Target: a helix-turn-helix protein from Pontibacter, possibly a single domain of it: MIFVIVSSCSVVKQREELLKALGIKIKEARIAKGLSHVQLASEADIAVSQVWRIETGKVNVTVVTLYAIADALDVSIYELLDSSRRGI

Starting nanobody binder, numbered sequentially along its chain: QVQLQESGGGLVQAGGSLRLSCAASGSISSDYMVTWYRQAPGKQREWVATMSDEGEKSYASSVEGRFTLSRDNAKNTVYLQMNSLKPEDTAVYYCNLFDDLNDYWGQGTQVTVSS

Predicted complex (target, then binder):
């Protein structure tokens, strides 16, 4: 009983931590490339609000959007996902 | 519902200064981003400046060094200080504010810079 309850909380926490870690990686890569939120949004063809919400872990980014962001940042999606996997 | 009110626009001579305000009223998250855009007659809307919830500031190259963003969290207000104004800065200035769930736009404030 206790293990099951902890596992359910752990899964929700892991998803939140994953999205947060991914957002941090995206933000770091954007800043390293010298892009504003608006410039990344334009390059990735998404709304500025989406860039900000993704970077702050507020939304579960789609695979297609993640590829567009990685391409705009000129990085591999593996670089964005590598350290974010710790929360899975 | 959140309402945005831009203010501080007006007529100013080239080389002068104006401070625009974007004040949010109503129920808003403490985490929000503000972006300023401008639109001159017959032209497309142009990005001017952005301030994130953590205070990251970025500026279009045409205004960098002349425009400065700041925020008063107690008033839920973001300011755009515009110095060394040029006739090319003449436009309607809009603030765009968004939080986790919603995007809001003000009605715009006119800035006119005479030569």
């Amino acid at each position: 009983m206790i293990f099951v309850i902890v596992s359910s909380c752990s899964v929700v926490k892991q998803r939140e931590e994953l999205l947060k870690a991914l957002g941090i990686k995206i933000k770091e890569a954007r800043i390293a490339k010298g892009l504003s939120h608006v410039q990344l949004a334009s390059e990735a063809d998404i709304a500025v609000s989406q860039v900000w919400r993704i970077e702050t872990g507020k939304v579960n980014v789609t695979v297609v959007t993640l590829y567009a962001i990685a391409d705009a940042l000129d990085v591999s999606i593996y670089e964005l996902l590598d350290s974010s996997r710790r929360g899975i | 519902q959140v309402q945005l009110q831009e203010s501080g626009g007006g007529l100013v001579q080239a080389g002068g200064s104006l401070r625009l305000s974007c004040a949010a009223s109503g129920s808003i998250s403490s985490d929000y981003m503000v972006t300023w855009y401008r639109q001159a007659p017959g032209k497309q809307r142009e990005w001017v400046a952005t301030m994130s919830d953590e205070g990251e500031k970025s500026y279009a190259s045409s205004v960098e060094g002349r425009f400065t963003l700041s925020r008063d969290n107690a008033k839920n207000t973001v300011y755009l200080q515009m110095n060394s104004l040029k006739p090319e800065d003449t436009a309607v200035y809009y603030c765009n504010l968004f939080d986790d769930l919603n995007d809001y736009w003000g009605q715009g404030t006119q800035v006119t810079v005479s030569s």

All structures and outcomes here are model predictions, and experiments might show different binding effects.

## Trial 1

What comes of changing the binder's aspartate 53 to asparagine, glutamate 56 to leucine, serine 58 to aspartate and phenylalanine 98 to methionine? Its CDR2 residues Asp53, Glu56 and Ser58 meet target Trp52, Arg30 and Ser36 respectively, while Phe98 in CDR3 rests against target Val48, Ser49 and Trp52.

Prediction: The variant greatly underperforms the starting design in silico and has no reliable pose. Leucine cannot keep Glu56's salt bridge, which is one possible cause.

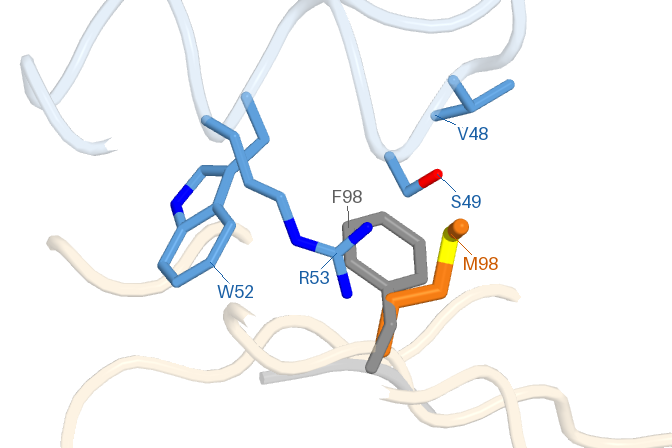
Phenylalanine 98 to methionine, overlaid on the earlier pose near target Val48, Ser49 and Trp52, with the old side chain gray, the new orange and target residues blue. The close-ups each come from a single predicted structure, whose polar contacts are dashed; a bond that most other predictions lack is treated as absent in the text.

## Trial 2

How does the binder fare with tyrosine 32 to tryptophan, glutamate 54 to aspartate and phenylalanine 98 to valine? Tyr32 in CDR1 grazes target Trp52, Glu54 pairs with target Lys27, and Phe98 covers target Val48, Ser49 and Trp52.

Prediction: Superior by the score, this becomes the baseline. Trp32 stays peripheral and Asp54 keeps the salt bridge. The smaller Val98 gives up target Val48, perhaps making room for binder Met33, which now reaches it.

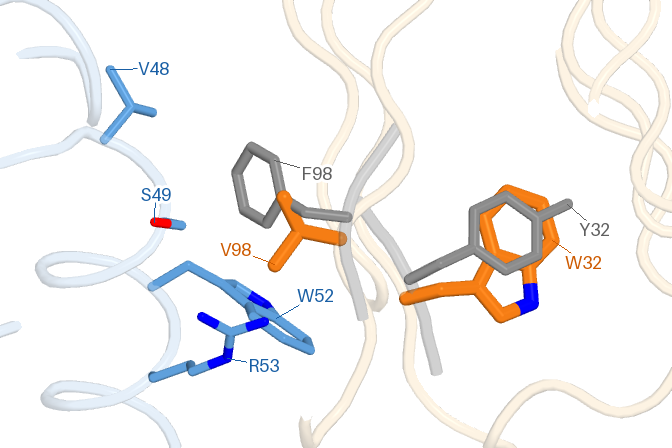
Phenylalanine 98 to valine and tyrosine 32 to tryptophan near target Val48 and Trp52.

## Trial 3

Binder Asp54 pairs with target Lys27, Val98 lies against target Ser49 and Trp52, and Asp99 has a backbone hydrogen bond to target Arg53. What follows from aspartate 54 to serine, valine 98 to threonine and aspartate 99 to serine?

Prediction: These mutations are predicted to weaken binding. Positions 98 and 99 keep their contacts, but Ser54 offers target Lys27 only a hydrogen bond, so lost charge attraction may contribute.

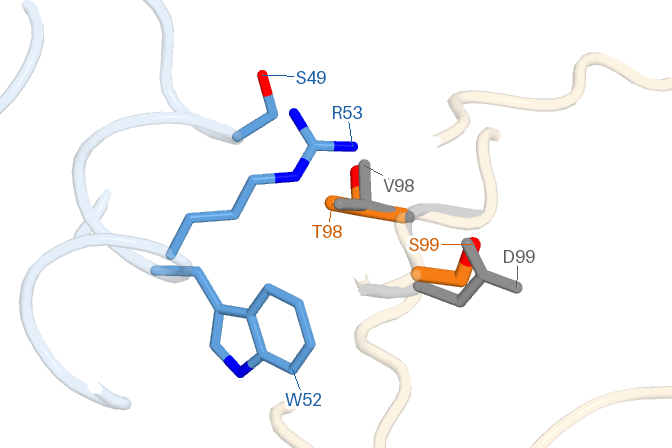
Valine 98 to threonine and aspartate 99 to serine beside target Trp52 and Arg53.

## Trial 4

What about glutamate 56 to isoleucine, serine 58 to threonine, aspartate 99 to tyrosine and leucine 101 to isoleucine? Binder Glu56 pairs with target Arg30, Ser58 brushes target Ser36, and Asp99 and Leu101 meet target Arg53, the leucine only lightly.

Prediction: The variant is far inferior by the score and cannot be placed with confidence. Removing two acids beside target arginines is a plausible cost.

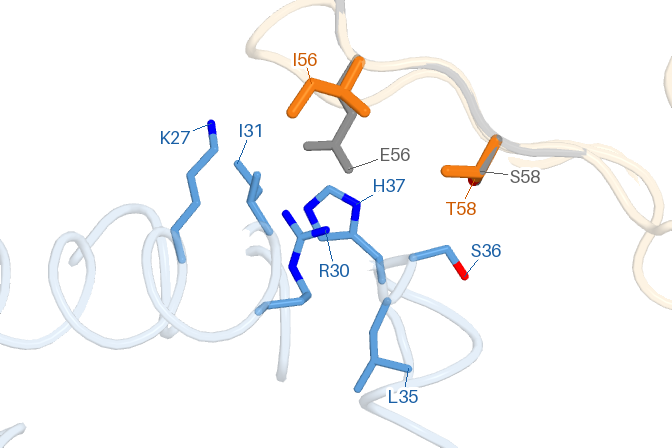
Glutamate 56 to isoleucine and serine 58 to threonine, overlaid on the earlier pose near target Arg30 and Ser36.

## Trial 5

Binder Ser52 skims target His37 and Trp52, Asp99 hydrogen-bonds to target Arg53, and Leu101 grazes that arginine. What is the effect of serine 52 to leucine, aspartate 99 to glutamate and leucine 101 to tryptophan?

Prediction: In silico, this underperforms by a wide margin, leaving the pose uncertain. All three side chains grow, so crowding is possible.

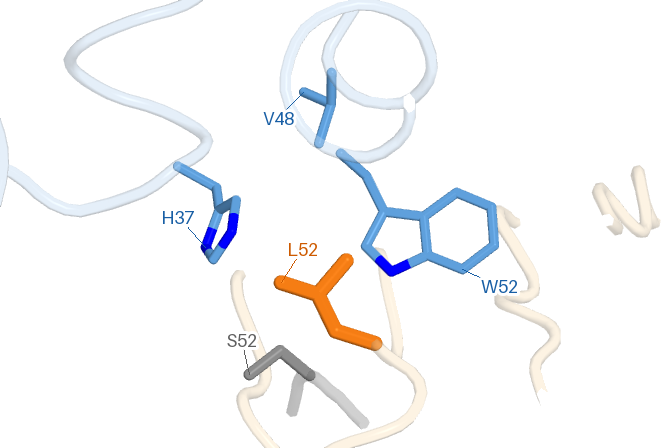
Serine 52 to leucine beside target His37, Val48 and Trp52.

## Trial 6

How do glutamate 56 to arginine, aspartate 100 to glycine, asparagine 102 to phenylalanine and aspartate 103 to asparagine affect the binder? Its Glu56, Asp100 and Asp103 form salt bridges with target Arg30, Lys58 and Arg53 respectively, and Asn102 has a backbone bond to that Arg53.

Prediction: Binding is predicted to weaken sharply, and no dependable pose emerges. Three acids disappear, and the new arginine probably repels target Arg30.

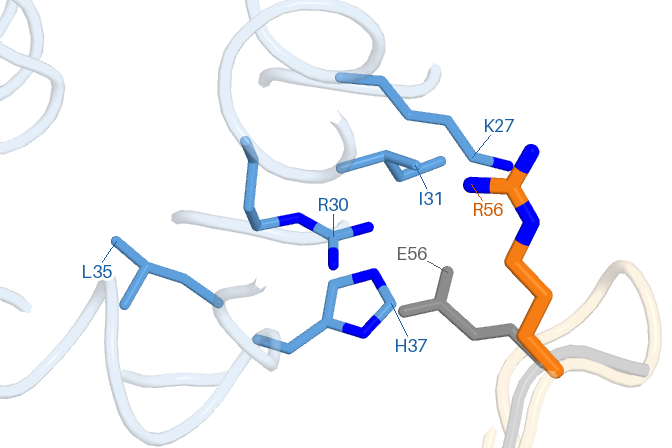
Glutamate 56 to arginine, overlaid on the earlier pose near target Lys27 and Arg30.

## Trial 7

Binder Asp31 and Asp100 pair with target Lys58, Asp53 hydrogen-bonds to target Trp52, and Asp103 engages target Ser49 and Arg53. What results from aspartate 31 to glutamine, aspartate 53 to threonine, aspartate 100 to serine and aspartate 103 to serine?

Prediction: The variant is much inferior by the score. Gln31 and Ser100 still touch target Lys58, but without salt bridges, while Thr53 and Ser103 disengage. Shedding four negative charges likely suits this basic surface poorly.

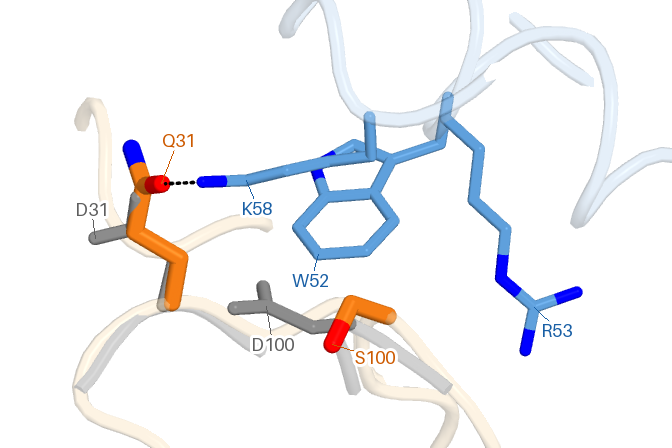
Aspartate 100 to serine and aspartate 31 to glutamine near target Trp52, Arg53 and Lys58.

## Trial 8

What happens with methionine 33 to leucine, aspartate 99 to glutamine, asparagine 102 to aspartate and aspartate 103 to glutamate? Binder Met33 sits against target His37, Val48 and Trp52, and the other three bond to target Arg53.

Prediction: This outperforms the baseline in silico and replaces it. Leu33 retains target His37 and Trp52, and binder Leu101 joins Asp100 and Asp102 in backbone bonds to target Arg53. Gln99 and Glu103 make only glancing contact, and binder Asp53 loses its hold on target Trp52. CDR3 may sit better, though the contacts do not clearly explain the gain.

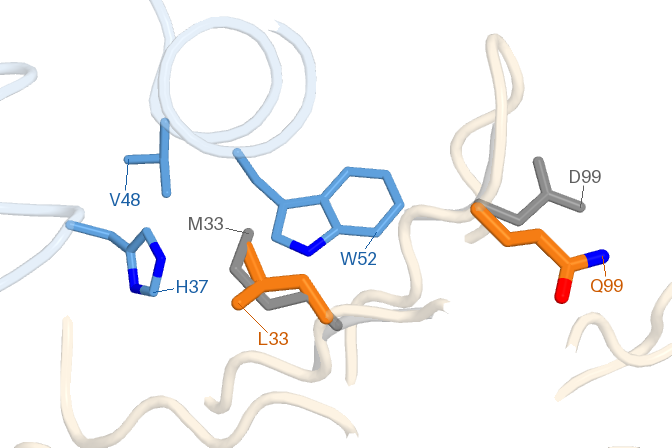
Methionine 33 to leucine and aspartate 99 to glutamine near target His37 and Trp52.

## Trial 9

Binder Leu33 and Thr50 lie by target His37, Glu56 now pairs with target Lys27 and Arg30, and Asp100 bonds to target Arg53. What do leucine 33 to threonine, threonine 50 to arginine, glutamate 56 to lysine and aspartate 100 to lysine do?

Prediction: They are predicted to weaken binding greatly, with no trustworthy pose. Three new positive charges are probably repelled by the target's lysines and arginines.

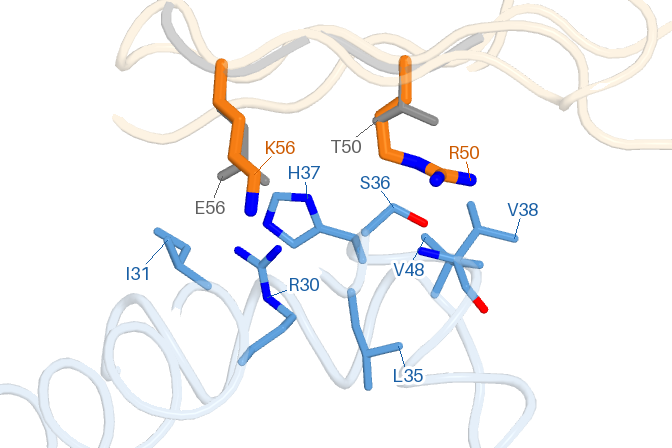
Threonine 50 to arginine and glutamate 56 to lysine, overlaid on the earlier pose near target Arg30, His37 and Val38.

## Trial 10

Where do leucine 33 to valine, leucine 101 to alanine and aspartate 102 to glutamate lead? Binder Leu33 contacts target His37 and Trp52, while Leu101 and Asp102 make backbone bonds to target Arg53.

Prediction: Far inferior by the score, the variant lacks a settled pose. Valine may be too short to fill the space between the two target rings.

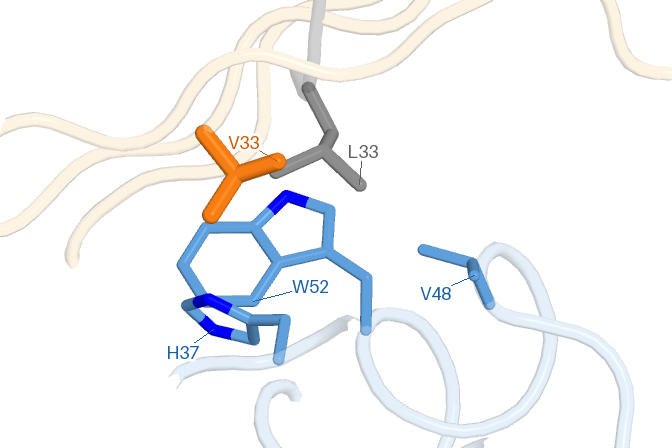
Leucine 33 to valine beside target His37, Val48 and Trp52.

## Trial 11

Binder Asp31 pairs with target Lys58, Trp32 and Leu33 touch target Trp52, and Leu101 bonds to target Arg53. How do aspartate 31 to serine, tryptophan 32 to phenylalanine, leucine 33 to phenylalanine and leucine 101 to serine compare?

Prediction: The variant underperforms in silico. Phe33 additionally reaches target Val48 and Ser49, but the salt bridges to target Lys27 from Glu56 and to Lys58 from position 31 disappear, along with two backbone bonds to target Arg53. These losses seem to outweigh the extra packing.

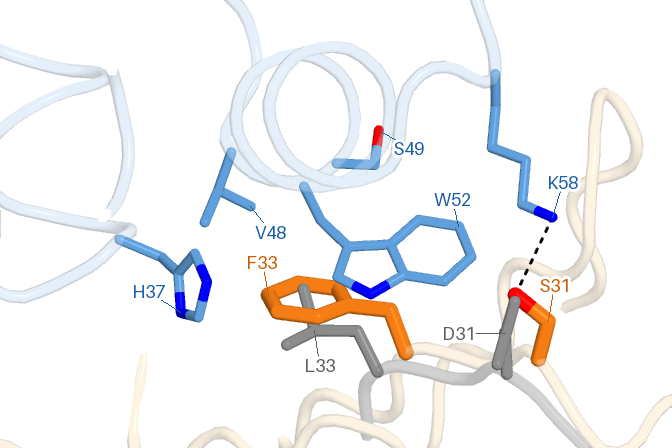
Leucine 33 to phenylalanine and aspartate 31 to serine near target His37, Trp52 and Lys58.

## Trial 12

What about threonine 50 to phenylalanine, aspartate 54 to threonine, valine 98 to proline and aspartate 100 to leucine? In that order, these binder residues skim target His37 and Val38, pair with its Lys27, press against its Ser49 and Trp52, and bond to its Arg53.

Prediction: Modelled binding weakens steeply, and the pose is unresolved. Lost acids, added bulk and proline's backbone constraint could each contribute.

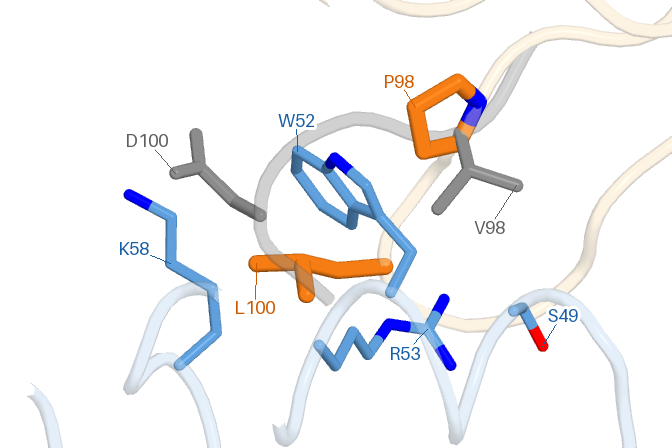
Valine 98 to proline and aspartate 100 to leucine, overlaid on the earlier pose near target Trp52 and Arg53.

## Trial 13

Binder Trp32 and Gln99 brush target Trp52, Leu101 bonds to target Arg53, and Glu103 lightly touches that arginine. What comes of tryptophan 32 to tyrosine, glutamine 99 to tryptophan, leucine 101 to glycine and glutamate 103 to aspartate?

Prediction: By the score, this is far inferior. Gly101 keeps the backbone bond and Asp103 gains a salt bridge to target Arg53, but Trp99 finds no stable partner. The untouched binder Asp31 loses target Trp52 and Lys58, suggesting a costly shift in CDR1.

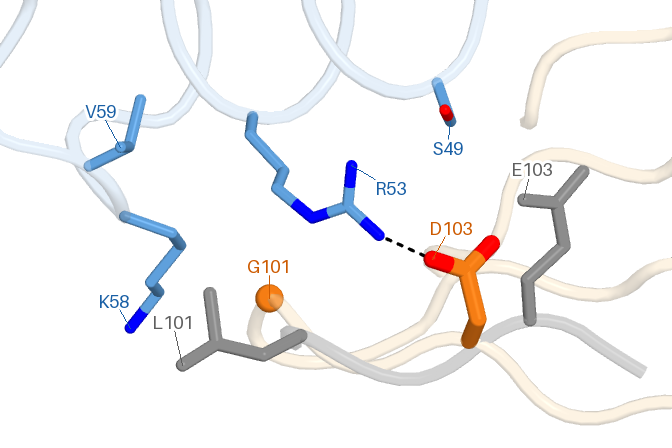
Leucine 101 to glycine and glutamate 103 to aspartate near target Ser49 and Arg53.

## Trial 14

How does the binder respond to aspartate 54 to asparagine, valine 98 to serine, glutamine 99 to phenylalanine and aspartate 102 to glutamate? Asp54 pairs with target Lys27, Val98 and Gln99 adjoin target Trp52, and Asp102 bonds to target Arg53.

Prediction: It underperforms heavily in silico, without a convincing pose. Asparagine cannot form the salt bridge, and serine probably covers the target's tryptophan poorly.

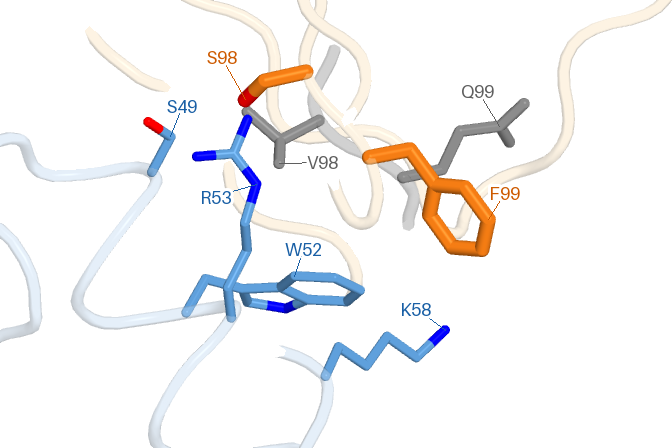
Valine 98 to serine and glutamine 99 to phenylalanine near target Ser49 and Trp52.

## Trial 15

Binder Asp31, Leu33 and Val98 all lean on target Trp52, and Asp31 also pairs with target Lys58. What follows from aspartate 31 to proline, leucine 33 to phenylalanine and valine 98 to isoleucine?

Prediction: A large weakening of binding is predicted. Pro31, Phe33 and Ile98 newly touch target Thr56, Val48 and Arg53 respectively. However, position 31 loses its salt bridge, Glu56 releases target Lys27, and Asp102 loses its backbone bond. Again, added packing appears not to compensate.

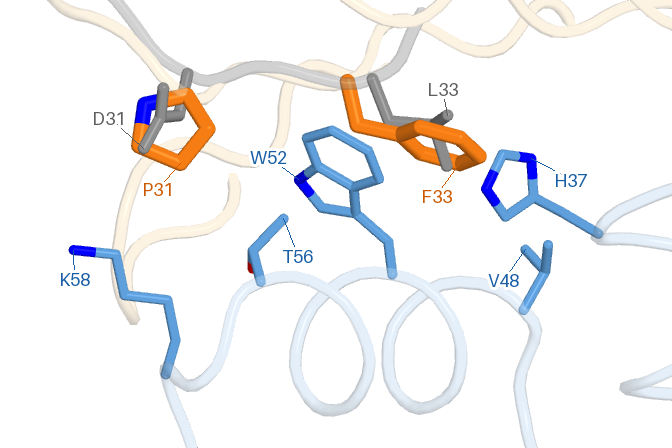
Aspartate 31 to proline and leucine 33 to phenylalanine near target Trp52, Thr56 and Lys58.

## Trial 16

What is the effect of aspartate 31 to glutamate, valine 34 to leucine, serine 52 to alanine and aspartate 53 to serine? Binder Asp31 engages target Trp52 and Lys58, Val34 has no lasting target contact, and Ser52 and Asp53 graze target His37 and Trp52 respectively.

Prediction: This outperforms in silico and becomes the baseline. Glu31 preserves the Trp52 packing and Lys58 salt bridge, Ala52 stays marginal, and Leu34 and Ser53 make no persistent contact. Nothing in these contacts explains the improvement.

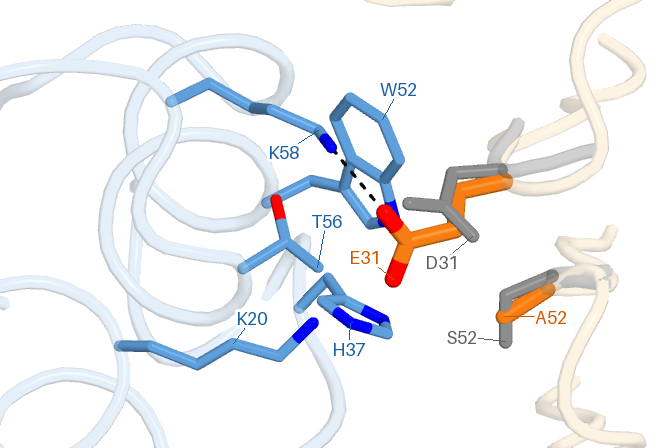
Aspartate 31 to glutamate and serine 52 to alanine near target His37, Trp52 and Lys58.

## Trial 17

Binder Ile28 and Lys57 have no steady target partners, while Val98 rests on target Ser49 and Trp52. How do isoleucine 28 to valine, lysine 57 to leucine and valine 98 to proline fare?

Prediction: The variant is far inferior by the score. Pro98 keeps valine's contacts, but binder Glu31 trades target Trp52 and Lys58 for Thr56, and framework Trp47 leaves target Ser36. The binder may have shifted unfavorably.

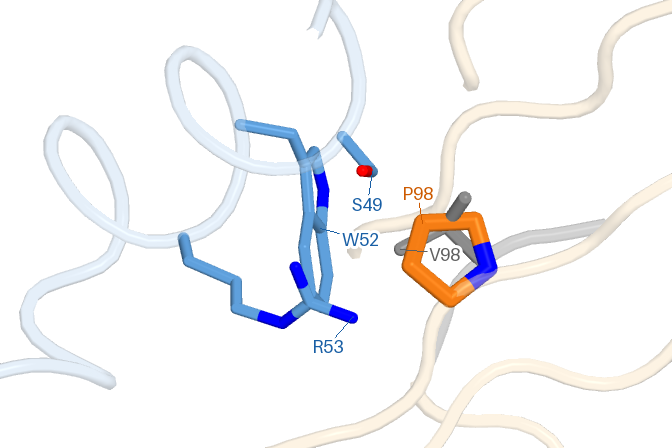
Valine 98 to proline beside target Ser49, Trp52 and Arg53.

## Trial 18

What happens with glutamate 31 to asparagine, tryptophan 32 to tyrosine, alanine 52 to serine and aspartate 54 to glutamate? Binder Glu31 and Asp54 pair with target Lys58 and Lys27 respectively, while Trp32 skims target Trp52 and Ala52 skims target His37.

Prediction: Binding is predicted to weaken considerably. Glu54 keeps its salt bridge and Ser52 meets target Trp52, but neutral Asn31 loses target Lys58. Glu56 also releases target Lys27 and Asp102 loses its backbone bond, likely adding to the cost.

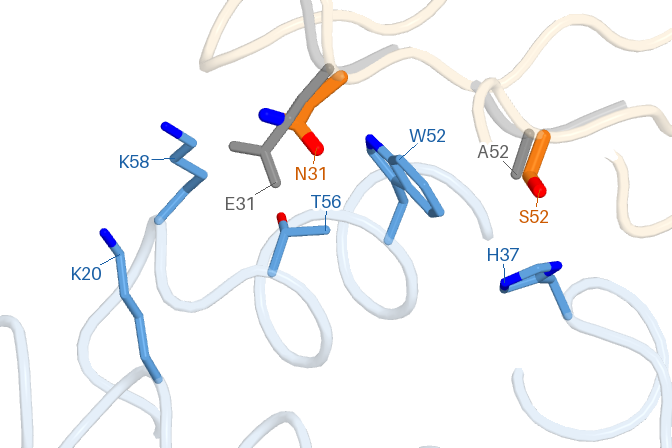
Glutamate 31 to asparagine and alanine 52 to serine near target His37, Trp52 and Lys58.

## The resulting design

The best design carries the mutations of trials 2, 8 and 16. It far outperforms the start in silico and has a confidently predicted interface.

Final sequence: QVQLQESGGGLVQAGGSLRLSCAASGSISSEWLLTWYRQAPGKQREWVATMASDGEKSYASSVEGRFTLSRDNAKNTVYLQMNSLKPEDTAVYYCNLVQDLDEYWGQGTQVTVSS

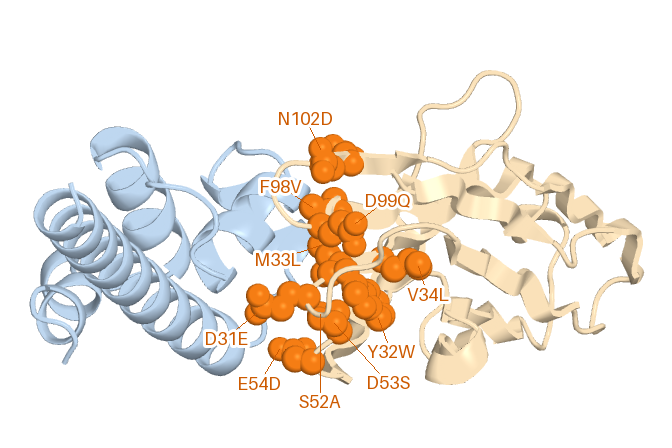
The final complex, with the target pale blue, the binder pale orange and side chains that differ from the start as orange spheres.

## What the predictions favor

The predictions favor acids facing the target's basic residues: binder Glu31 at Lys58, Asp54 at Lys27, and Glu56 at Lys27 and Arg30. They also favor medium-sized aliphatic side chains around target Trp52, with binder Leu33 also meeting target His37 and Val98 meeting target Ser49. Binder Trp47 and Ser58 cover the target's Ser36 region, while CDR3 positions 100 to 102 hold target Arg53 through backbone bonds.

Because mutations always come in groups, each preference is an inference. The predictions argue against neutralizing binder positions 31, 54, 56 or 100, adding positive charge at the interface, putting proline at 98, and introducing bulky side chains that gain packing at the expense of salt bridges and backbone bonds.